Designing an antibody Fv against a helix-two turn-helix protein

An arginine on a loop between helices marks this site, offering a positive charge amid glutamates and nonpolar side chains. It belongs to the target, an integration host factor-like helix-two turn-helix domain-containing protein from Micrococcales. The structures and binding changes described here all come from computer modelling, not measurement.

Target: MSLPALTAEQRQDAARAAVEARLRRAEVKQAVSEGRMSIGEVLAVARTDEAVAKLRVTTLLECLPGIGPVRAGRLVDELGIAPSRRLRGLGVHQSERLARRCAEGVR

Starting Fv: VH: EVKLVESGGGLVQPGGSLTLSCATSGFTFSGSSMYWVRQTPEKRLEWVAYIFAFIPLSYYSDAVKGRFTISRDNAKNTLFLQMSRLKSEDTAVYYCAREKFMALDYWGQGTSVTVSS VL: DVVMTQTPLSLPVSLGDQASISCRSSQSLVLFNGESLLHWYLQKPGQSPKLLIYKASNRASGVPDRFSGSGSGTDFTLKISRVEAEDLGVYFCSQMLSSHQLTFGGGTKLEIK

Backbone model:
Amino acid sequence: MSLPALTAEQRQDAARAAVEARLRRAEVKQAVSEGRMSIGEVLAVARTDEAVAKLRVTTLLECLPGIGPVRAGRLVDELGIAPSRRLRGLGVHQSERLARRCAEGVR
Amino acid sequence: EVKLVESGGGLVQPGGSLTLSCATSGFTFSGSSMYWVRQTPEKRLEWVAYIFAFIPLSYYSDAVKGRFTISRDNAKNTLFLQMSRLKSEDTAVYYCAREKFMALDYWGQGTSVTVSS
Amino acid sequence: DVVMTQTPLSLPVSLGDQASISCRSSQSLVLFNGESLLHWYLQKPGQSPKLLIYKASNRASGVPDRFSGSGSGTDFTLKISRVEAEDLGVYFCSQMLSSHQLTFGGGTKLEIK
Repeated sequence: MSLPALTAEQRQDAARAAVEARLRRAEVKQAVSEGRMSIGEVLAVARTDEAVAKLRVTTLLECLPGIGPVRAGRLVDELGIAPSRRLRGLGVHQSERLARRCAEGVR
Repeated sequence: EVKLVESGGGLVQPGGSLTLSCATSGFTFSGSSMYWVRQTPEKRLEWVAYIFAFIPLSYYSDAVKGRFTISRDNAKNTLFLQMSRLKSEDTAVYYCAREKFMALDYWGQGTSVTVSS
Repeated sequence: DVVMTQTPLSLPVSLGDQASISCRSSQSLVLFNGESLLHWYLQKPGQSPKLLIYKASNRASGVPDRFSGSGSGTDFTLKISRVEAEDLGVYFCSQMLSSHQLTFGGGTKLEIK
């Protein structure tokens, strides 16, 4: 089964959407690093925003002040979350545990 | 030249509603986070609401939470503040401001809101 | 909540004098990268506030070098090396330590005696 060829307008729209998705992910990461957005708030946005949902859990945790790759890895291991897991792949209970754990202060 | 122009202020009775607009030009509005900040008759500055550039999330001060709604129309380069159940304490000059480097680098001239019977 | 306290409330000066305004926060404003999230604004009579200094010590575009900011943590100072008539107005400090909480000091009125 073949797909129709994309028009020039459709290619332009796809490129714009890709840029916008990248900007949304960058805004979320910056907001977390600056303390302007909590992990719980990011998880809530990820429920309806596909660009945010594609973030890796470890990438998001590394945005927290004082959290490098080693600490982020320990956190996902503690929570039983695979190192490659994206936000969209978190179950309801994993999301709640992640949000609660981060609200309690990560170290 | 960065320009921010507020409008829609006026006299309104307690319990009433009002919508403020902030027309912007001279910068990429769709890429900017924005604030509403108000200045009371006592000249104190208070933040009101904040909206992100790209993600659909907004914050409100406790004084206005549940009564005010910040929104944006990127196609028209316009920021809005919908105010409902207005109280005398909401009497102020309302400014829109652009956020950059976690500071407010450009402010409009303000629009006056008076809540009085 | 972060409380911002400015002193003095009123600062009368003669033209050409040095002026110094203090801002103190109830919590440290220092980020992990060492920067302090303390900003200064000037509101001239009949005008809206304008950004003067951001992140404690950085002058905003177009701000004369007679304005300087200093301090870290909880105590911050704005200095004007030689006051000019155009410097009259109310100076506000502000912080944005929390993602959605922006608070201002009560203001310091700079006036010519």

Numbering is sequential along each chain. Antibody residues are labelled VH or VL, and all others belong to the target.

That arginine, Arg36, is initially held by VH Tyr50, VH Tyr59 and VL Ser99. CDR-H2 lies against the helix bearing Leu23, Arg24 and Glu27, with the backbone of VH residues 53 to 55 hydrogen-bonding to Glu27. Each round mutates the current lead, beginning with this design.

1. VL His100Lys changes a CDR-L3 residue that has no steady contact with the target. Predicted binding is improved. The lysine forms a salt bridge with Glu41, probably because it is longer than histidine and more reliably charged. This variant becomes the current lead.

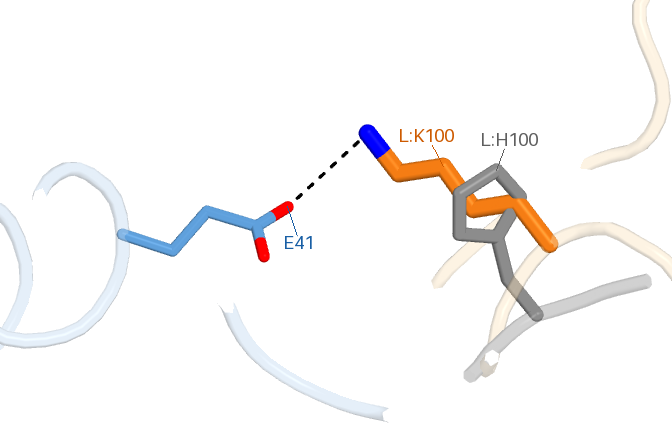
VL His100Lys beside Glu41, with the old side chain gray, the new one orange and target residues blue. These views use one predicted model apiece and draw its polar contacts as dashes; only those that persist from model to model count as bonds in the text.

2. VL Met96Ser shortens another CDR-L3 residue with no lasting hold on the target. The calculation favors it, and it is carried forward. Serine makes no steady contact either, so the contacts do not explain the gain; an effect on loop shape is one possibility.

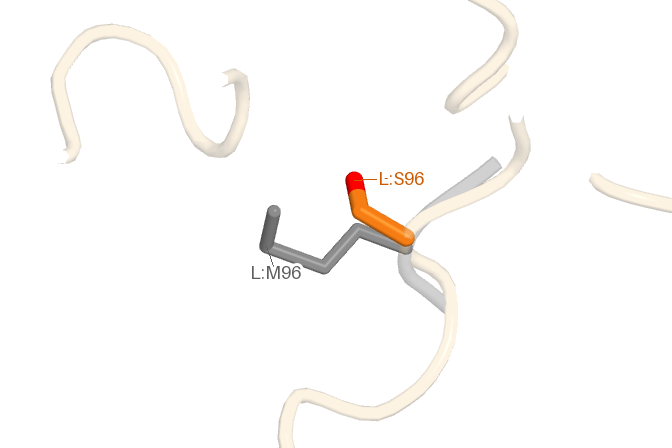
VL Met96Ser, with no target residue near enough to draw.

3. VH Ala53Val/Tyr59Leu alters CDR-H2. Ala53 hydrogen-bonds to Glu27 through its backbone, while Tyr59 bonds to the Arg36 backbone and to Glu41, against which it also rests. The pair is strongly disfavored by the calculation and is dropped. The model cannot place this variant on the target with confidence, so there are no reliable contacts to read, and neither mutation can be singled out.

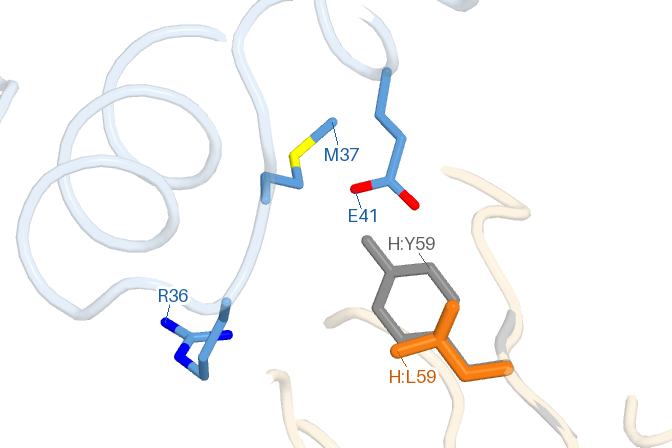
VH Tyr59Leu laid onto the earlier design's pose, with Arg36, Met37 and Glu41.

4. In VH Ser33Gln/Phe54Arg, the original CDR-H1 serine only grazes Glu27, while the phenylalanine lies against Leu23, Arg24 and Glu27. Predicted binding is improved, and both mutations enter the current lead. VH Gln33 hydrogen-bonds to Glu27. VH Arg54 forms a salt bridge with Glu20 while keeping the contacts with Leu23 and Arg24 and the backbone bond to Glu27. Elsewhere, VH Leu57 meets Glu41 and the VL Ser96 backbone bonds to Arg36. Both new side chains plausibly suit this acidic helix, though their shares of the gain are unknown.

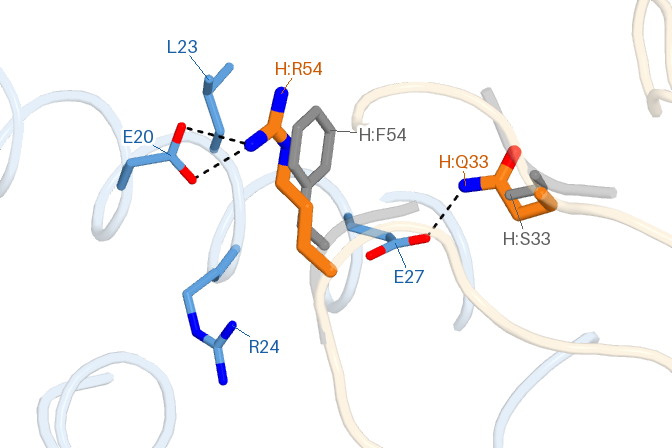
VH Ser33Gln/Phe54Arg with Glu20, Leu23, Arg24 and Glu27.

5. VH Phe52Leu/Leu57Phe exchanges an aromatic and an aliphatic residue. In the current lead, Phe52 covers Glu27, Ala31 and Met37, and Leu57 touches Met37 and Glu41. Predicted binding is sharply reduced, so the lead stands. VH Phe57 keeps the same partners, but VH Leu52 reaches only Glu27, and VH Tyr59 loses its hydrogen bonds. Moving the ring apparently fails to preserve the fit, although either mutation could be responsible.

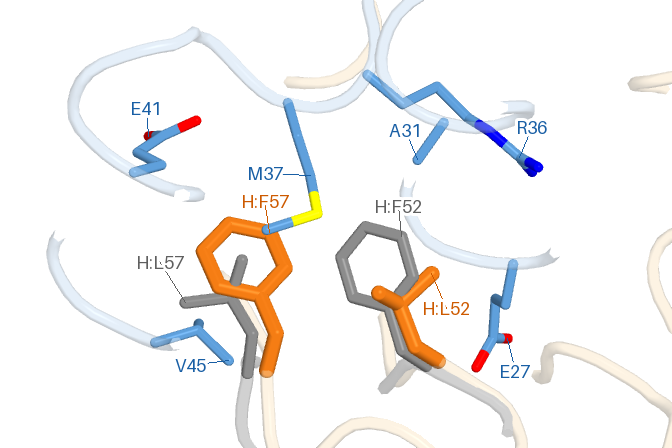
VH Phe52Leu/Leu57Phe with Glu27, Ala31, Arg36, Met37, Glu41 and Val45.

6. VL Phe32Ser removes a CDR-L1 ring that rests on Pro65. Predicted binding is essentially unchanged, and the lead keeps phenylalanine. Serine hardly reaches the proline, which suggests that this contact contributes little.

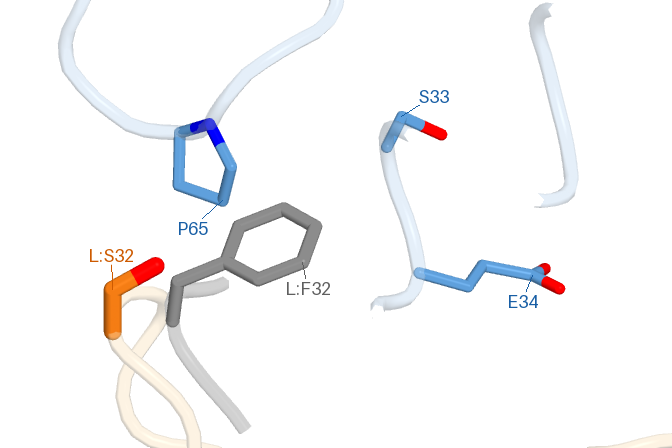
VL Phe32Ser with target residues Ser33, Glu34 and Pro65.

7. VH Phe52Leu/VL Phe32Tyr changes the ring over Glu27, Ala31 and Met37 together with the ring on Pro65. The calculation strongly disfavors the combination, which is discarded. VL Tyr32 still touches Pro65, whereas VH Leu52 loses Ala31 and neighbouring VH Ile55 leaves Met37. Suspicion falls on the leucine, shared with round 5, but it is not isolated here.

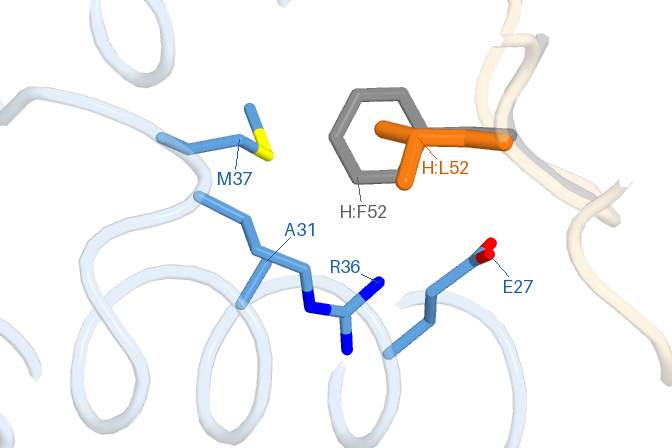
VH Phe52Leu with Glu27, Ala31, Arg36 and Met37.

8. VL Lys100Leu replaces the lysine paired with Glu41. Predicted binding is greatly reduced, and lysine stays. Leucine settles against Arg36, but the salt bridge is gone, as is the VL Ser96 bond to Arg36. Together with round 1, this suggests that the position needs a positive charge that reaches Glu41.

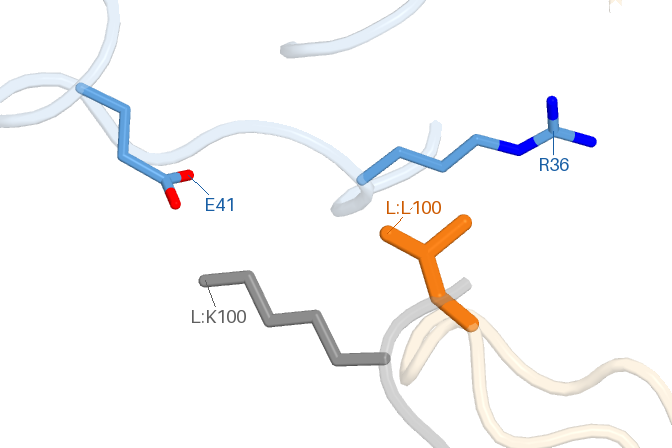
VL Lys100Leu with Arg36 and Glu41.

9. VH Leu57Tyr enlarges the side chain lying on Met37 and Glu41. It is disfavored by the calculation and is not retained. Tyrosine keeps both contacts and adds Val45, so lost contacts do not explain the result. A rigid ring may fit less comfortably here: touching more of the target need not help.

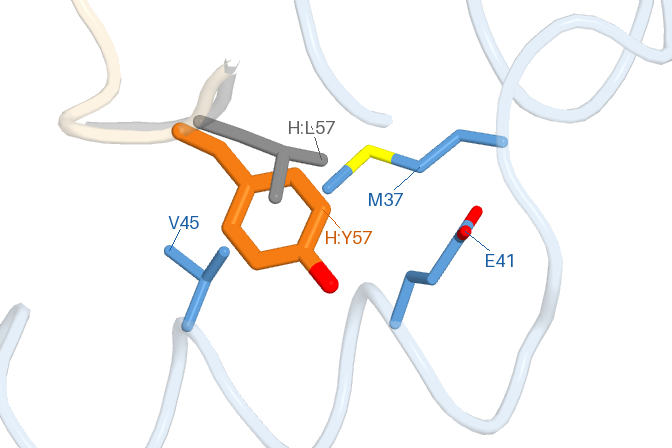
VH Leu57Tyr with Met37, Glu41 and Val45.

10. VH Ala53Gly/VL Ser99Gly trims the alanine whose backbone bonds to Glu27 and the serine that leans on Arg36. Predicted binding is much reduced, leaving the lead as it was. VH Gly53 keeps the backbone bond, but VL Gly99 scarcely meets Arg36, and the VL Ser96 bond disappears. Glycines may loosen both loops, though their effects cannot be separated.

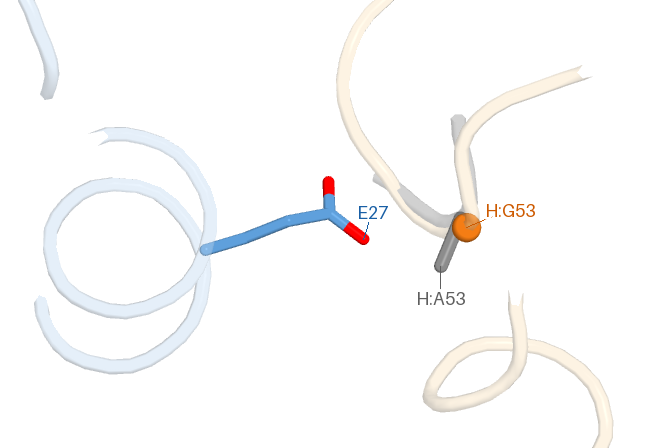
VH Ala53Gly with Glu27.

11. VH Tyr59Phe/VL Phe32Asn removes the hydroxyl from the tyrosine bonded to Arg36 and Glu41, and replaces the ring on Pro65. Predicted binding is about the same, and neither mutation is adopted. VH Phe59 still rests on Glu41 without the hydrogen bonds, while VL Asn32 only brushes Pro65. Unless the mutations offset each other, the ring at VH 59 seems to matter more than its hydroxyl.

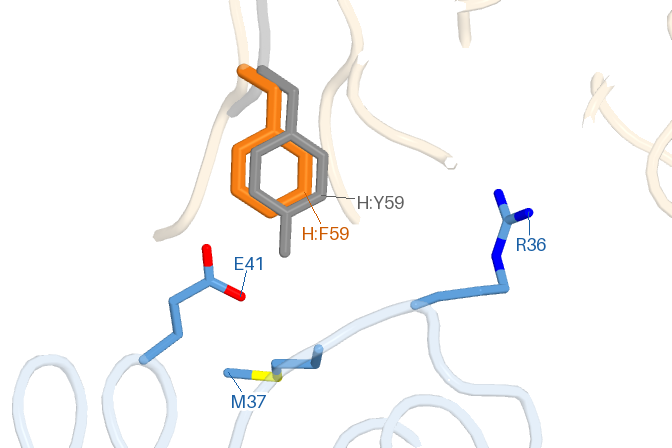
VH Tyr59Phe with Arg36, Met37 and Glu41.

12. VH Phe52Leu, on its own, replaces the ring spanning Glu27, Ala31 and Met37. The calculation strongly disfavors it, so phenylalanine remains. Leucine touches only Met37, while VH Ile55 loses Met37 and both VH Met102 and VL Ser96 lose Arg36. This mutation could therefore account for rounds 5 and 7. Leucine misses Ala31 every time, suggesting that it is too small to span the patch.

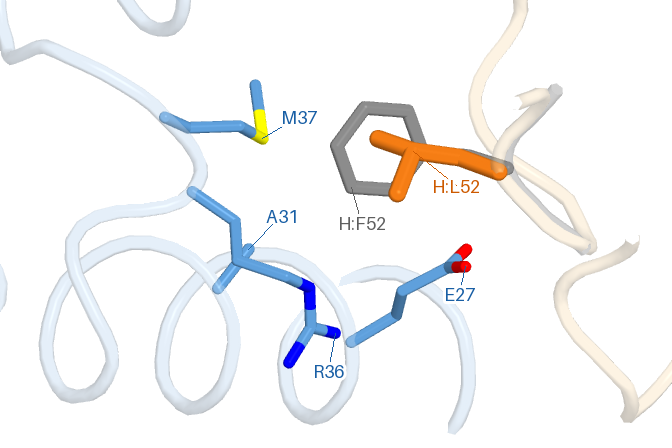
VH Phe52Leu with Glu27, Ala31, Arg36 and Met37.

13. VH Arg54Trp replaces the arginine that pairs with Glu20 and lies along Leu23 and Arg24. Predicted binding is reduced, and arginine is kept. Tryptophan touches all of these residues and preserves the backbone bond to Glu27, but cannot form a salt bridge. Arginine's advantage probably comes from combining a long nonpolar stem with a charged tip.

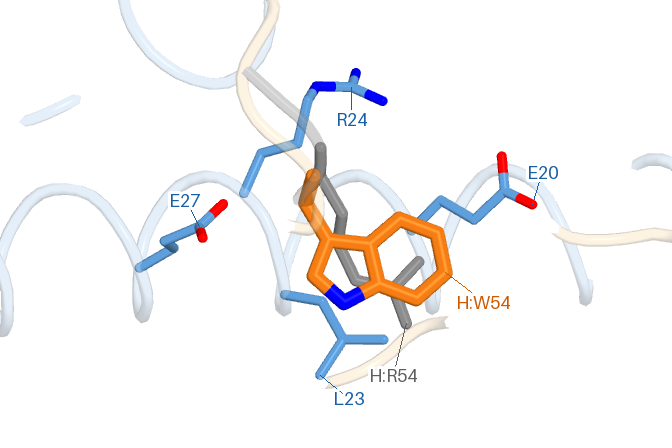
VH Arg54Trp with Glu20, Leu23, Arg24 and Glu27.

14. VH Tyr59Lys puts a positive charge where tyrosine bonds to the Arg36 backbone and rests on Glu41. The variant is disfavored by the calculation and set aside. The new lysine keeps the bond to Arg36 and forms a salt bridge with Glu41, but VL Lys100 loses its own. The lysines appear to compete, so the ring is given up for no extra charge pairing.

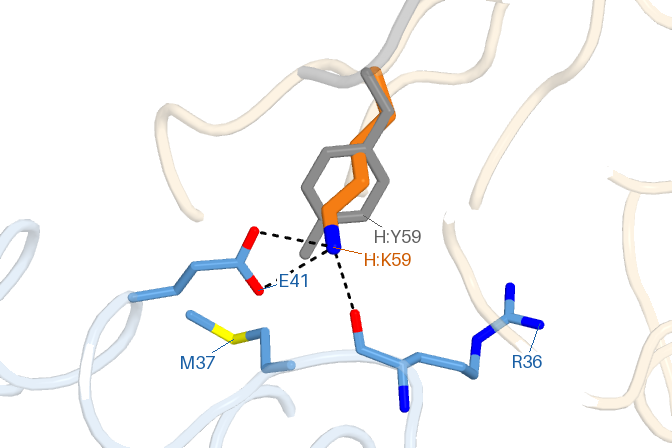
VH Tyr59Lys with Arg36, Met37 and Glu41.

15. VH Ala53Asn/Leu57Val enlarges the alanine bonded to Glu27 and shortens the leucine on Met37 and Glu41. Predicted binding is far lower, and the lead is unaltered. VH Asn53 retains the backbone bond, while VH Val57 only skims Met37 and Val45. Valine may be too short, but asparagine could also strain the loop.

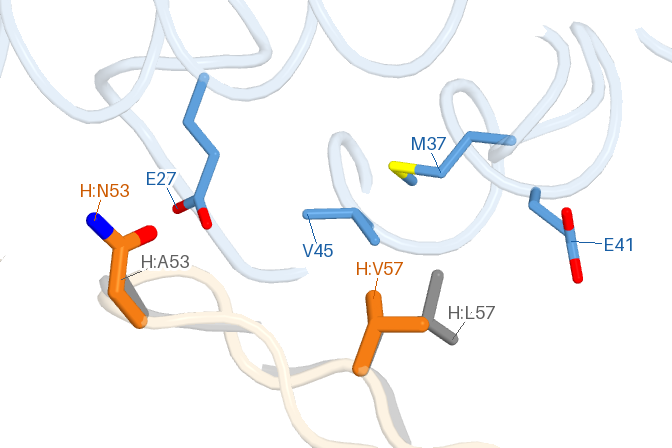
VH Ala53Asn/Leu57Val with Glu27, Met37, Glu41 and Val45.

16. VH Gln33Glu turns the amide that hydrogen-bonds to Glu27 into an acid of similar shape. It is strongly disfavored by the calculation and is not kept. The glutamate gains a salt bridge with Arg36, but VH Glu99 loses its own, and the new negative charge sits close to Glu27. Repulsion and competition for the arginine are the likely costs.

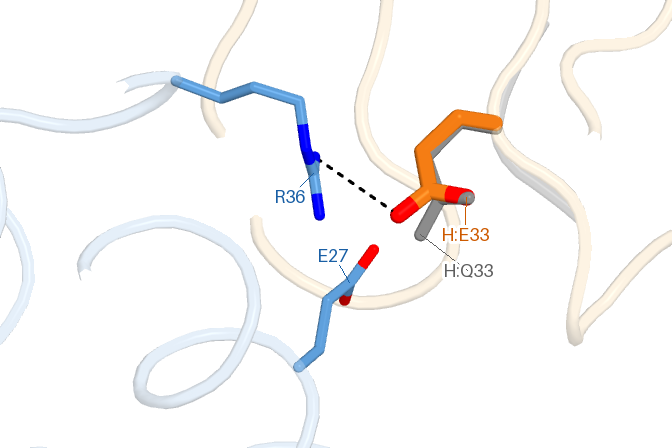
VH Gln33Glu with Glu27 and Arg36.

The best design is the lead from round 4, carrying VH Ser33Gln/Phe54Arg and VL Met96Ser/His100Lys. Its predicted binding is greatly improved over the start, and its interface is modelled with confidence.

Final Fv: VH: EVKLVESGGGLVQPGGSLTLSCATSGFTFSGSQMYWVRQTPEKRLEWVAYIFARIPLSYYSDAVKGRFTISRDNAKNTLFLQMSRLKSEDTAVYYCAREKFMALDYWGQGTSVTVSS VL: DVVMTQTPLSLPVSLGDQASISCRSSQSLVLFNGESLLHWYLQKPGQSPKLLIYKASNRASGVPDRFSGSGSGTDFTLKISRVEAEDLGVYFCSQSLSSKQLTFGGGTKLEIK

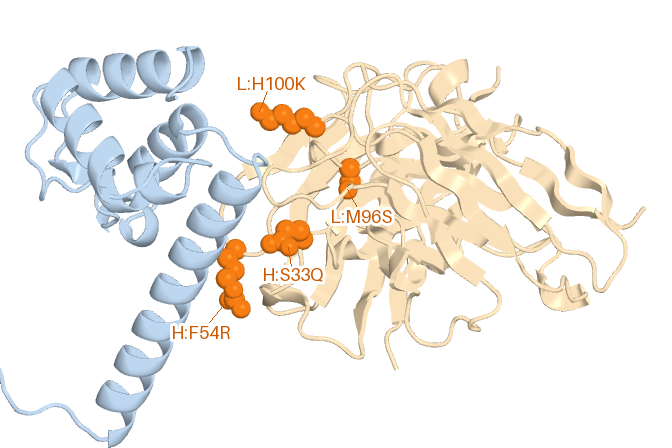
The final complex, with the target pale blue, the binder pale orange and side chains that differ from the start as orange spheres.

The predictions favor a binder that combines CDR-H2 packing with well-placed partners for the target's glutamates. VH 52 needs a broad ring over Glu27, Ala31 and Met37. Arginine at VH 54 serves Glu20, lysine at VL 100 serves Glu41, and a neutral amide at VH 33 joins the CDR-H2 backbone in bonding to Glu27. Arg36 is held by VH Glu99, Tyr59 and Met102, and by VL Ser96 and Ser99.

The calculation also prefers leucine at VH 57 and an aromatic residue at VH 59, whereas VL 32 tolerates small polar side chains. Keeping VH Ala53 and VL Ser99 is prudent, although neither is mutated alone. The changes to avoid are shrinking VH 52, placing an acid beside Glu27, trading the salt bridges for nonpolar contact, and adding a charge that competes for a partner already taken.